# Shaping a minibinder for an IrrE N-terminal-like domain

A histidine juts from a helix at one end of this binding site, with a leucine beside it and a largely nonpolar helix face nearby. The target is an IrrE N-terminal-like domain-containing protein from Nonomuraea maritima, and the binder is a 63-residue minibinder with two helices. All structures and binding outcomes here are computed predictions, and none comes from an experiment.

Target sequence: MRVPPSVAAALNAVPPPHPFDLDLYLSLVQDARGRRILIHDLPRAAVAAVCGAWIPWEGVDHVFIDPAADGLHRDHIIAHEIGHMFLDTTAGRNSGIDTTSLRLLLATVGAPPTVAVAARSGTDAHERDVELFALLTVTGQAPPRQSSRIDRVFSALDYP

Starting binder: MFFDFDDDDEDDKRILKSFYYRMKKLFKEVSKKYRQGKLSKSQYIKYKIYYKDFKKAYEKVFG

Computed backbone of the complex, before any changes:
Amino acid sequence: MRVPPSVAAALNAVPPPHPFDLDLYLSLVQDARGRRILIHDLPRAAVAAVCGAWIPWEGVDHVFIDPAADGLHRDHIIAHEIGHMFLDTTAGRNSGIDTTSLRLLLATVGAPPTVAVAARSGTDAHERDVELFALLTVTGQAPPRQSSRIDRVFSALDYP
Amino acid sequence: MFFDFDDDDEDDKRILKSFYYRMKKLFKEVSKKYRQGKLSKSQYIKYKIYYKDFKKAYEKVFG
Repeated sequence: MRVPPSVAAALNAVPPPHPFDLDLYLSLVQDARGRRILIHDLPRAAVAAVCGAWIPWEGVDHVFIDPAADGLHRDHIIAHEIGHMFLDTTAGRNSGIDTTSLRLLLATVGAPPTVAVAARSGTDAHERDVELFALLTVTGQAPPRQSSRIDRVFSALDYP
Repeated sequence: MFFDFDDDDEDDKRILKSFYYRMKKLFKEVSKKYRQGKLSKSQYIKYKIYYKDFKKAYEKVFG
């Protein structure tokens, strides 16, 4: 019926700028979380499996992005990983990535291979919430909480 | 004479119209990358579904 409360809370905690500006948004997220965000290129071997990944390590949020991504597509991939930072309570969710690719990412940031086990978990319902967060972020509008018409639009998209 | 105009309705239309056209822009960018071989078919289909679903939902409310 409406935007999930967790998604609404995340959008309200760090409202995206209007118009959307990725560099400004990243600055706001870093300030709110007290952690630096570092953007890396996904290794070529990993691009076949995922478009992005997030590895929190030693107080830094390491975000890996498909190097072919640009424009609004890149903004959306980065916003998806930021959605995990707000909606996950544990280490980042890298579902869909194979063990070999995950080990390459961990090596890039100097993390031990044992971290990979914690980073593989996630649920399909949680991933849909992260996708909705990312879409709302980069399209530049937090939905008004009081509008039933906007809620009906987003309710039609929440669940199969 | 006073009509029952709902200012929230006009704001909702403006917000959803902006959202819809930004989804359209996102899908145009993604479609170009797909034609260039820079995006997988599964990722292209994902963004196509997002665009089509928002278009249908918008048209149901304002169509």

Each step mutates the binder and is compared with the baseline, the best design so far.

## The helical face

Step 1: What happens when L26F and E29L in helix 1 are combined with F54L in helix 2?

Result: The variant is predicted to bind far more weakly. In the baseline, L26 and E29 lie against the target's L72, E29 hydrogen-bonds to the backbone there, and F54 meets the target's F154 and L157. The variant has no reliable pose, and no single mutation can be blamed.

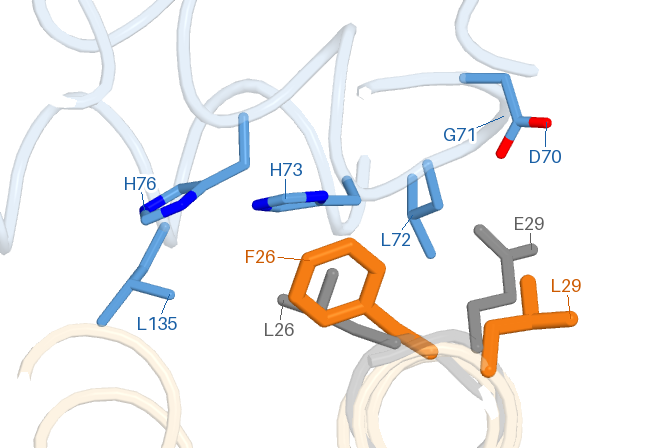
L26F and E29L, overlaid on the earlier pose near target L72, H73 and H76, with old side chains gray, new ones orange and target residues blue. Dashes in these pictures mark polar contacts in a single prediction; the discussion ignores those that don't recur across predictions.

Step 2: What does F19E do in helix 1?

Result: Predicted binding is far weaker. F19 rests on the target's L136, T139 and F154, whereas the glutamate variant cannot be placed with confidence. Burying a charge on this greasy surface is probably costly.

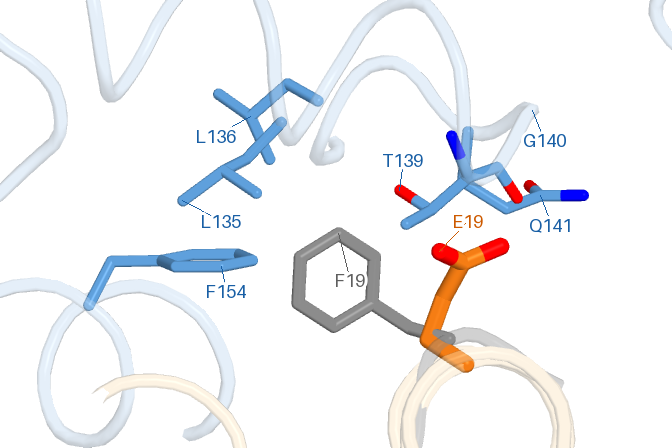
F19E, overlaid on the earlier pose near target L136, T139 and F154.

## Around the connecting loop and helix 1

Step 3: How does S42K, early in helix 2, fare?

Result: Predicted binding is about the same, so the baseline stays. Neither serine nor lysine makes lasting contact with the target.

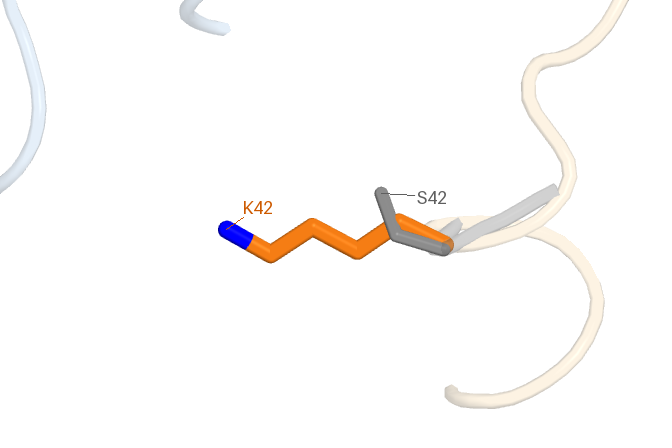
S42K, with no target residue close enough to draw.

Step 4: What about L39K, in the loop between the helices?

Result: This design is predicted to bind more tightly and becomes the baseline. The leucine only grazes the target's H73, while the lysine hydrogen-bonds to it and forms a salt bridge with the target's D66. The pose also shifts: binder D12 and I15 leave the target's I150, F3 reaches its R128 and L132, and D4 pairs backbones with its M1. The gain may come from either effect.

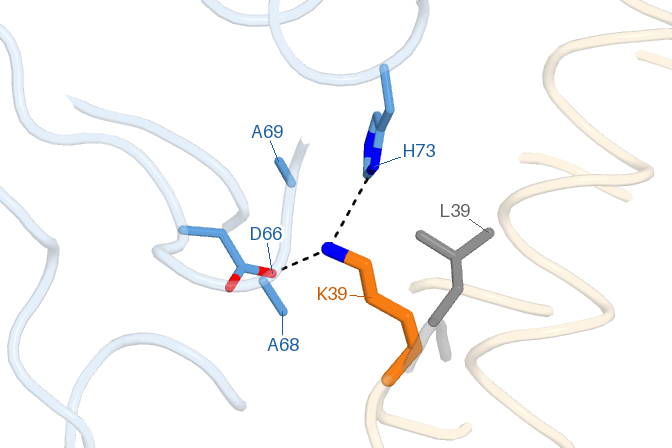
L39K beside target D66 and H73.

Step 5: What follows from R22L in helix 1?

Result: The design is predicted to bind far more tightly, and R22L is carried forward. Both side chains touch the target's L72, V138 and T139, but leucine probably suits this mostly nonpolar patch better because it brings no charge. Elsewhere, binder F3, D11 and I15 gain contacts with the target's L135, P144 and L136 respectively, and E29 no longer sits close to the target's like-charged D70.

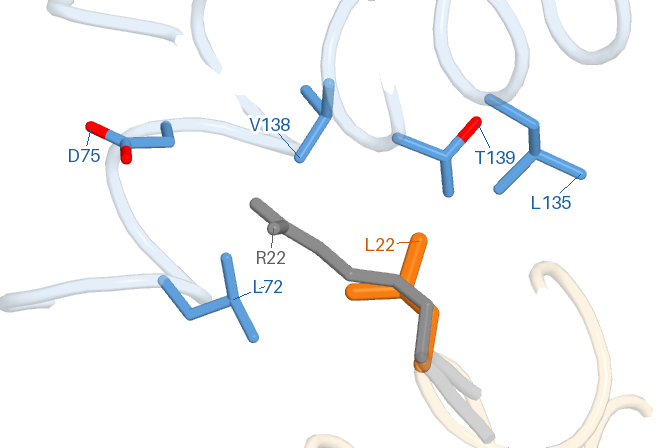
R22L among target L72, V138 and T139.

Step 6: What does S42K do on this baseline?

Result: Predicted binding hardly changes, and serine stays. A hydrogen bond to the backbone of the target's A48 is traded for one to its A49, apparently an even exchange.

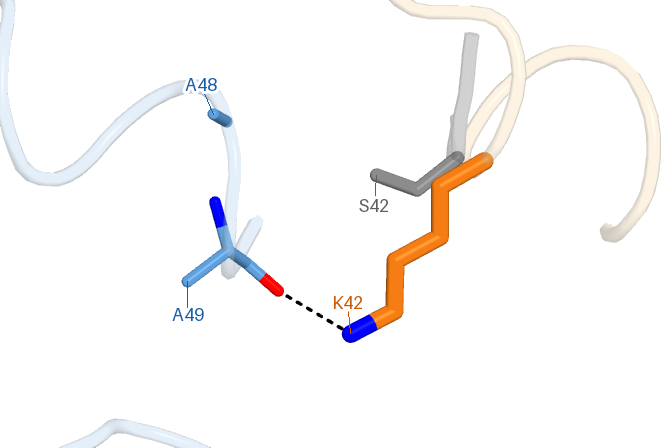
S42K near target A48 and A49.

Step 7: How do S18A in helix 1 and K39I and S40K in the loop work together?

Result: The trio is predicted to bind more tightly and forms the new baseline. A18 still lies on the target's T139 and Q141, without serine's hydrogen bond. I39 gives up the salt bridge to target D66, so that bridge is evidently dispensable here. K40 settles on the target's V47 and A48, where serine only brushed A48. Binder K33 and Q43 replace Y47 in hydrogen-bonding to target H73. Credit cannot be divided among the mutations.

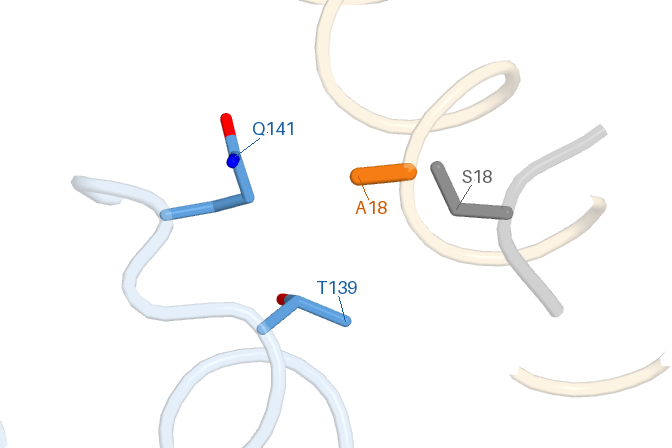
S18A beside target T139 and Q141.

## The start of helix 1 and the loops

Step 8: Does D9H, just before helix 1, matter?

Result: Predicted binding stays about level, and the baseline stands. D9 has no steady partner in this pose, and histidine only skims the target's P144 and R145.

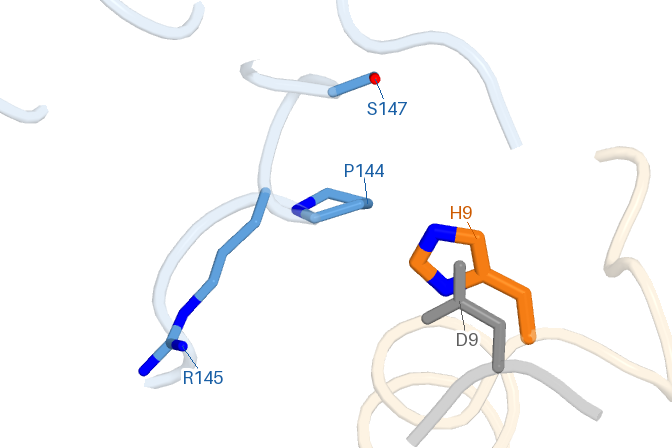
D9H near target P144 and R145.

Step 9: What is the effect of I15Q in helix 1?

Result: Binding is predicted to be far weaker. Isoleucine nestles among the target's M1, L136 and P144. Glutamine keeps P144 and hydrogen-bonds to the target's A142 backbone, but leaves M1 and L136. The pose shifts, and binder D4 and F5 also lose the target's M1. A new hydrogen bond seems poor compensation for this nonpolar packing.

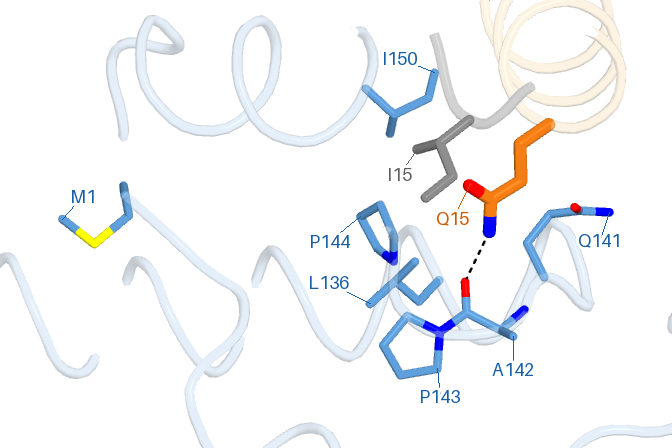
I15Q among target M1, L136, A142 and P144.

Step 10: How does I39L compare in the connecting loop?

Result: The two designs are predicted to bind about equally, so isoleucine stays. Leucine sits more fully on the target's H73, while binder K40 trades packing on target A48 for a hydrogen bond to the target's V50 backbone. Either side chain seems acceptable.

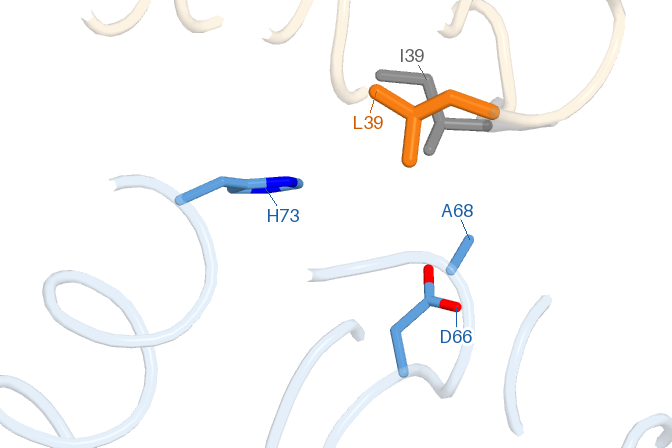
I39L near target A68 and H73.

Step 11: What does D9N do?

Result: There is no real change in predicted binding, and the mutation is dropped. Neither residue holds on to the target, which suggests the charge here matters little.

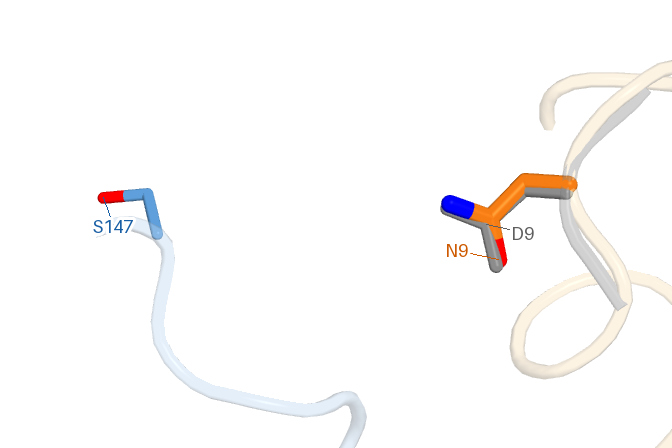
D9N near target S147.

## The N-terminal tail and the helices

Step 12: What happens with F2W and F5L in the tail, plus A18V in helix 1?

Result: This variant is predicted to bind more weakly. F2 touches only the target's E131, while tryptophan also spreads over its M1, R128, L132 and L135. However, L5 loses phenylalanine's contact with target M1, binder F3 leaves target L132, and D4's backbone bond disappears. V18 keeps alanine's partners. Tryptophan may be competing with F3 for space, though no mutation is isolated.

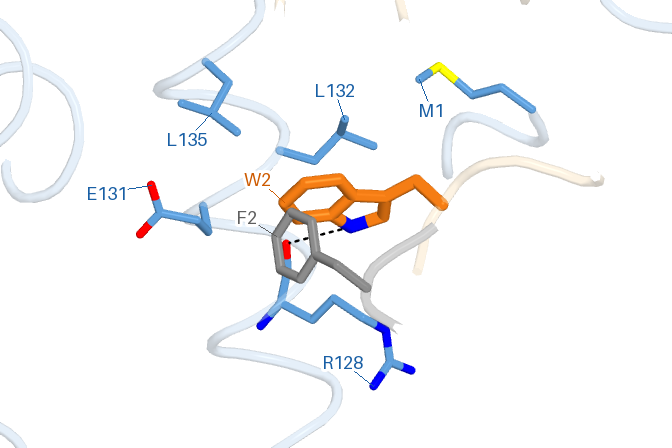
F2W near target M1, R128, E131, L132 and L135, with the old binder overlaid on the new pose.

Step 13: And F2I and D4F in the tail, with F19I in helix 1?

Result: Weaker binding is predicted. I2 leaves the target's E131, while F4 preserves the backbone hydrogen bond to its M1. F19 spans the target's L132, L135, L136 and T139, but isoleucine reaches only L135. That lost coverage is a plausible cause, although the other mutations may contribute.

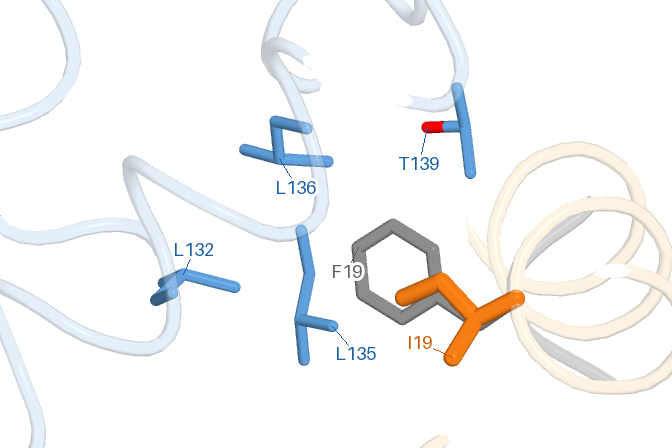
F19I facing target L132, L135, L136 and T139.

Step 14: What does M1Q do at the binder's tip?

Result: Predicted binding is essentially unchanged, and methionine stays. Neither side chain engages the target steadily.

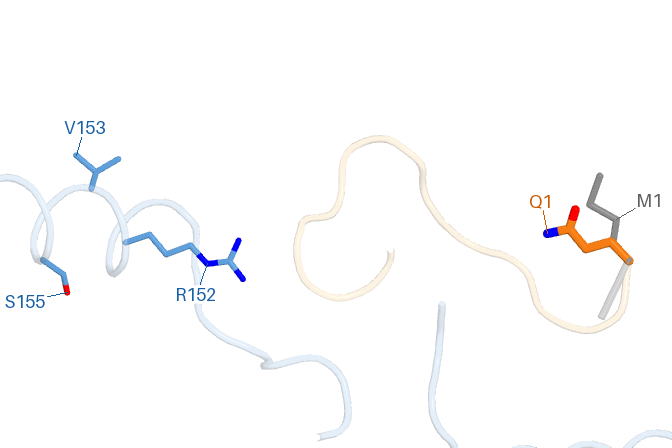
Binder M1Q near target R152, V153 and S155.

Step 15: How does Y50V in helix 2 fare?

Result: It is predicted to bind about as tightly as the baseline, which is kept. Tyrosine leans on the target's E131 and valine makes no steady contact, so that interaction appears to add little.

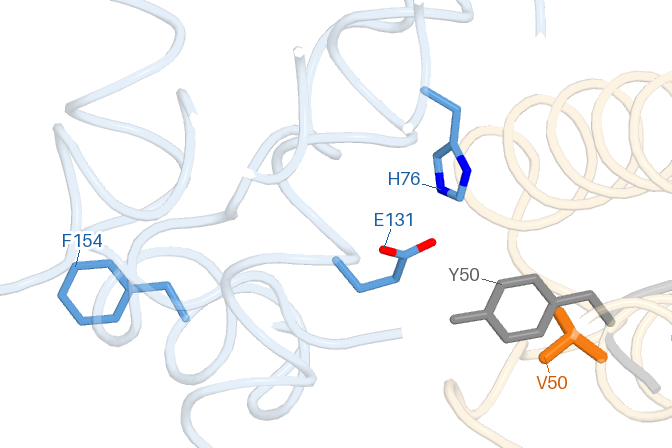
Y50V near target H76 and E131.

Step 16: What comes of F5A in the tail?

Result: The design is predicted to bind more weakly. Alanine loses the ring's contact with the target's M1, and the pose shifts. Binder F3 leaves target L132 and D4 loses its backbone bond, as in step 12, where F5 is also replaced. The ring probably helps seat the whole tail.

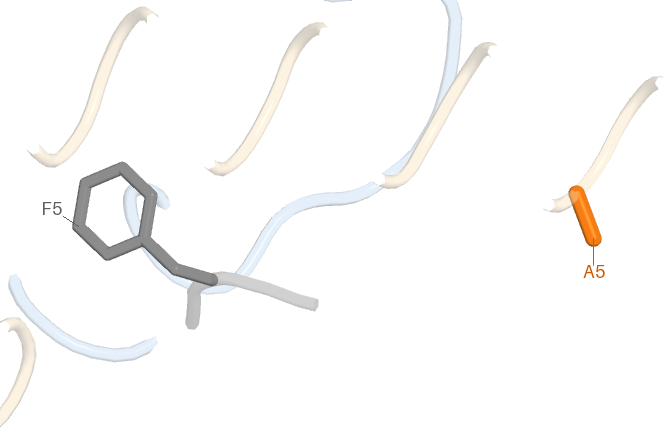
F5A, with the old binder overlaid on the new pose and no target residue close enough to draw.

Step 17: What about F2R and F3L in the tail, with A18R in helix 1?

Result: The combination is predicted to bind far more weakly. F2's contact with the target's E131 disappears, as does F3's packing on its M1, R128, L132 and L135. R18 trades packing on target T139 and Q141 for a hydrogen bond to the T139 backbone. The pose shifts, restoring starting contacts such as binder D9 with target R149. Losing the tail's grip likely matters, but the mutations are not tested separately.

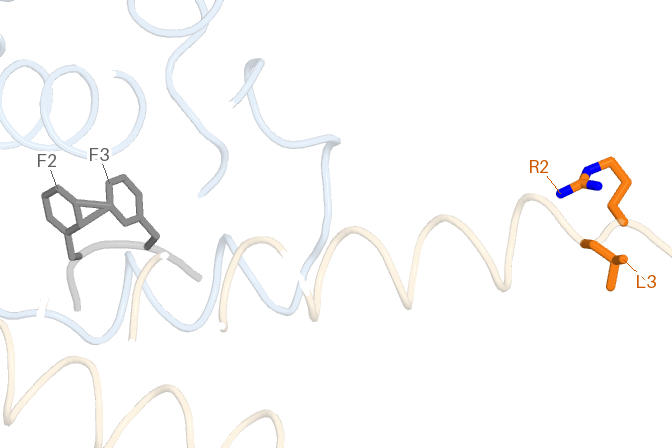
F3L and F2R, with the old binder overlaid on the new pose and no target residue close enough to draw.

## The whole interface

The best design is the one from step 7, carrying S18A, R22L, L39I and S40K. It has a confidently modelled interface and is predicted to bind far more tightly than the starting binder.

Final binder: MFFDFDDDDEDDKRILKAFYYLMKKLFKEVSKKYRQGKIKKSQYIKYKIYYKDFKKAYEKVFG

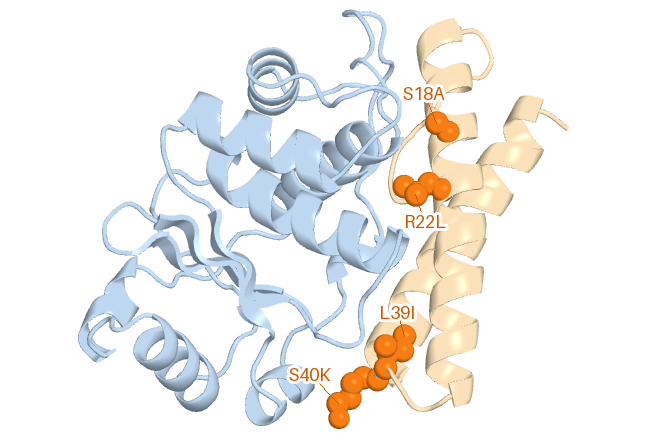
The final complex, with the target pale blue, the binder pale orange and side chains that differ from the start as orange spheres.

The predictions favor nonpolar side chains along binder helix 1: isoleucine at 15 against the target's M1, L136 and P144, phenylalanine at 19 across its L132, L135, L136 and T139, and leucine at 22 by its L72 and V138. They also favor an aromatic tail, with F5 on the target's M1 and, on less direct evidence, F3 on its L132 and L135.

Around the target's L72, H73 and H76, the favored design keeps binder L26 and V30 for packing and E29, K33, Q43 and Y47 for hydrogen bonds, though none is tested alone. Binder positions 1, 9, 42 and 50 tolerate the substitutions tried, and 39 accepts isoleucine or leucine. The predictions argue against polar or charged side chains at 15, 19 and 22, and against stripping the tail of its rings.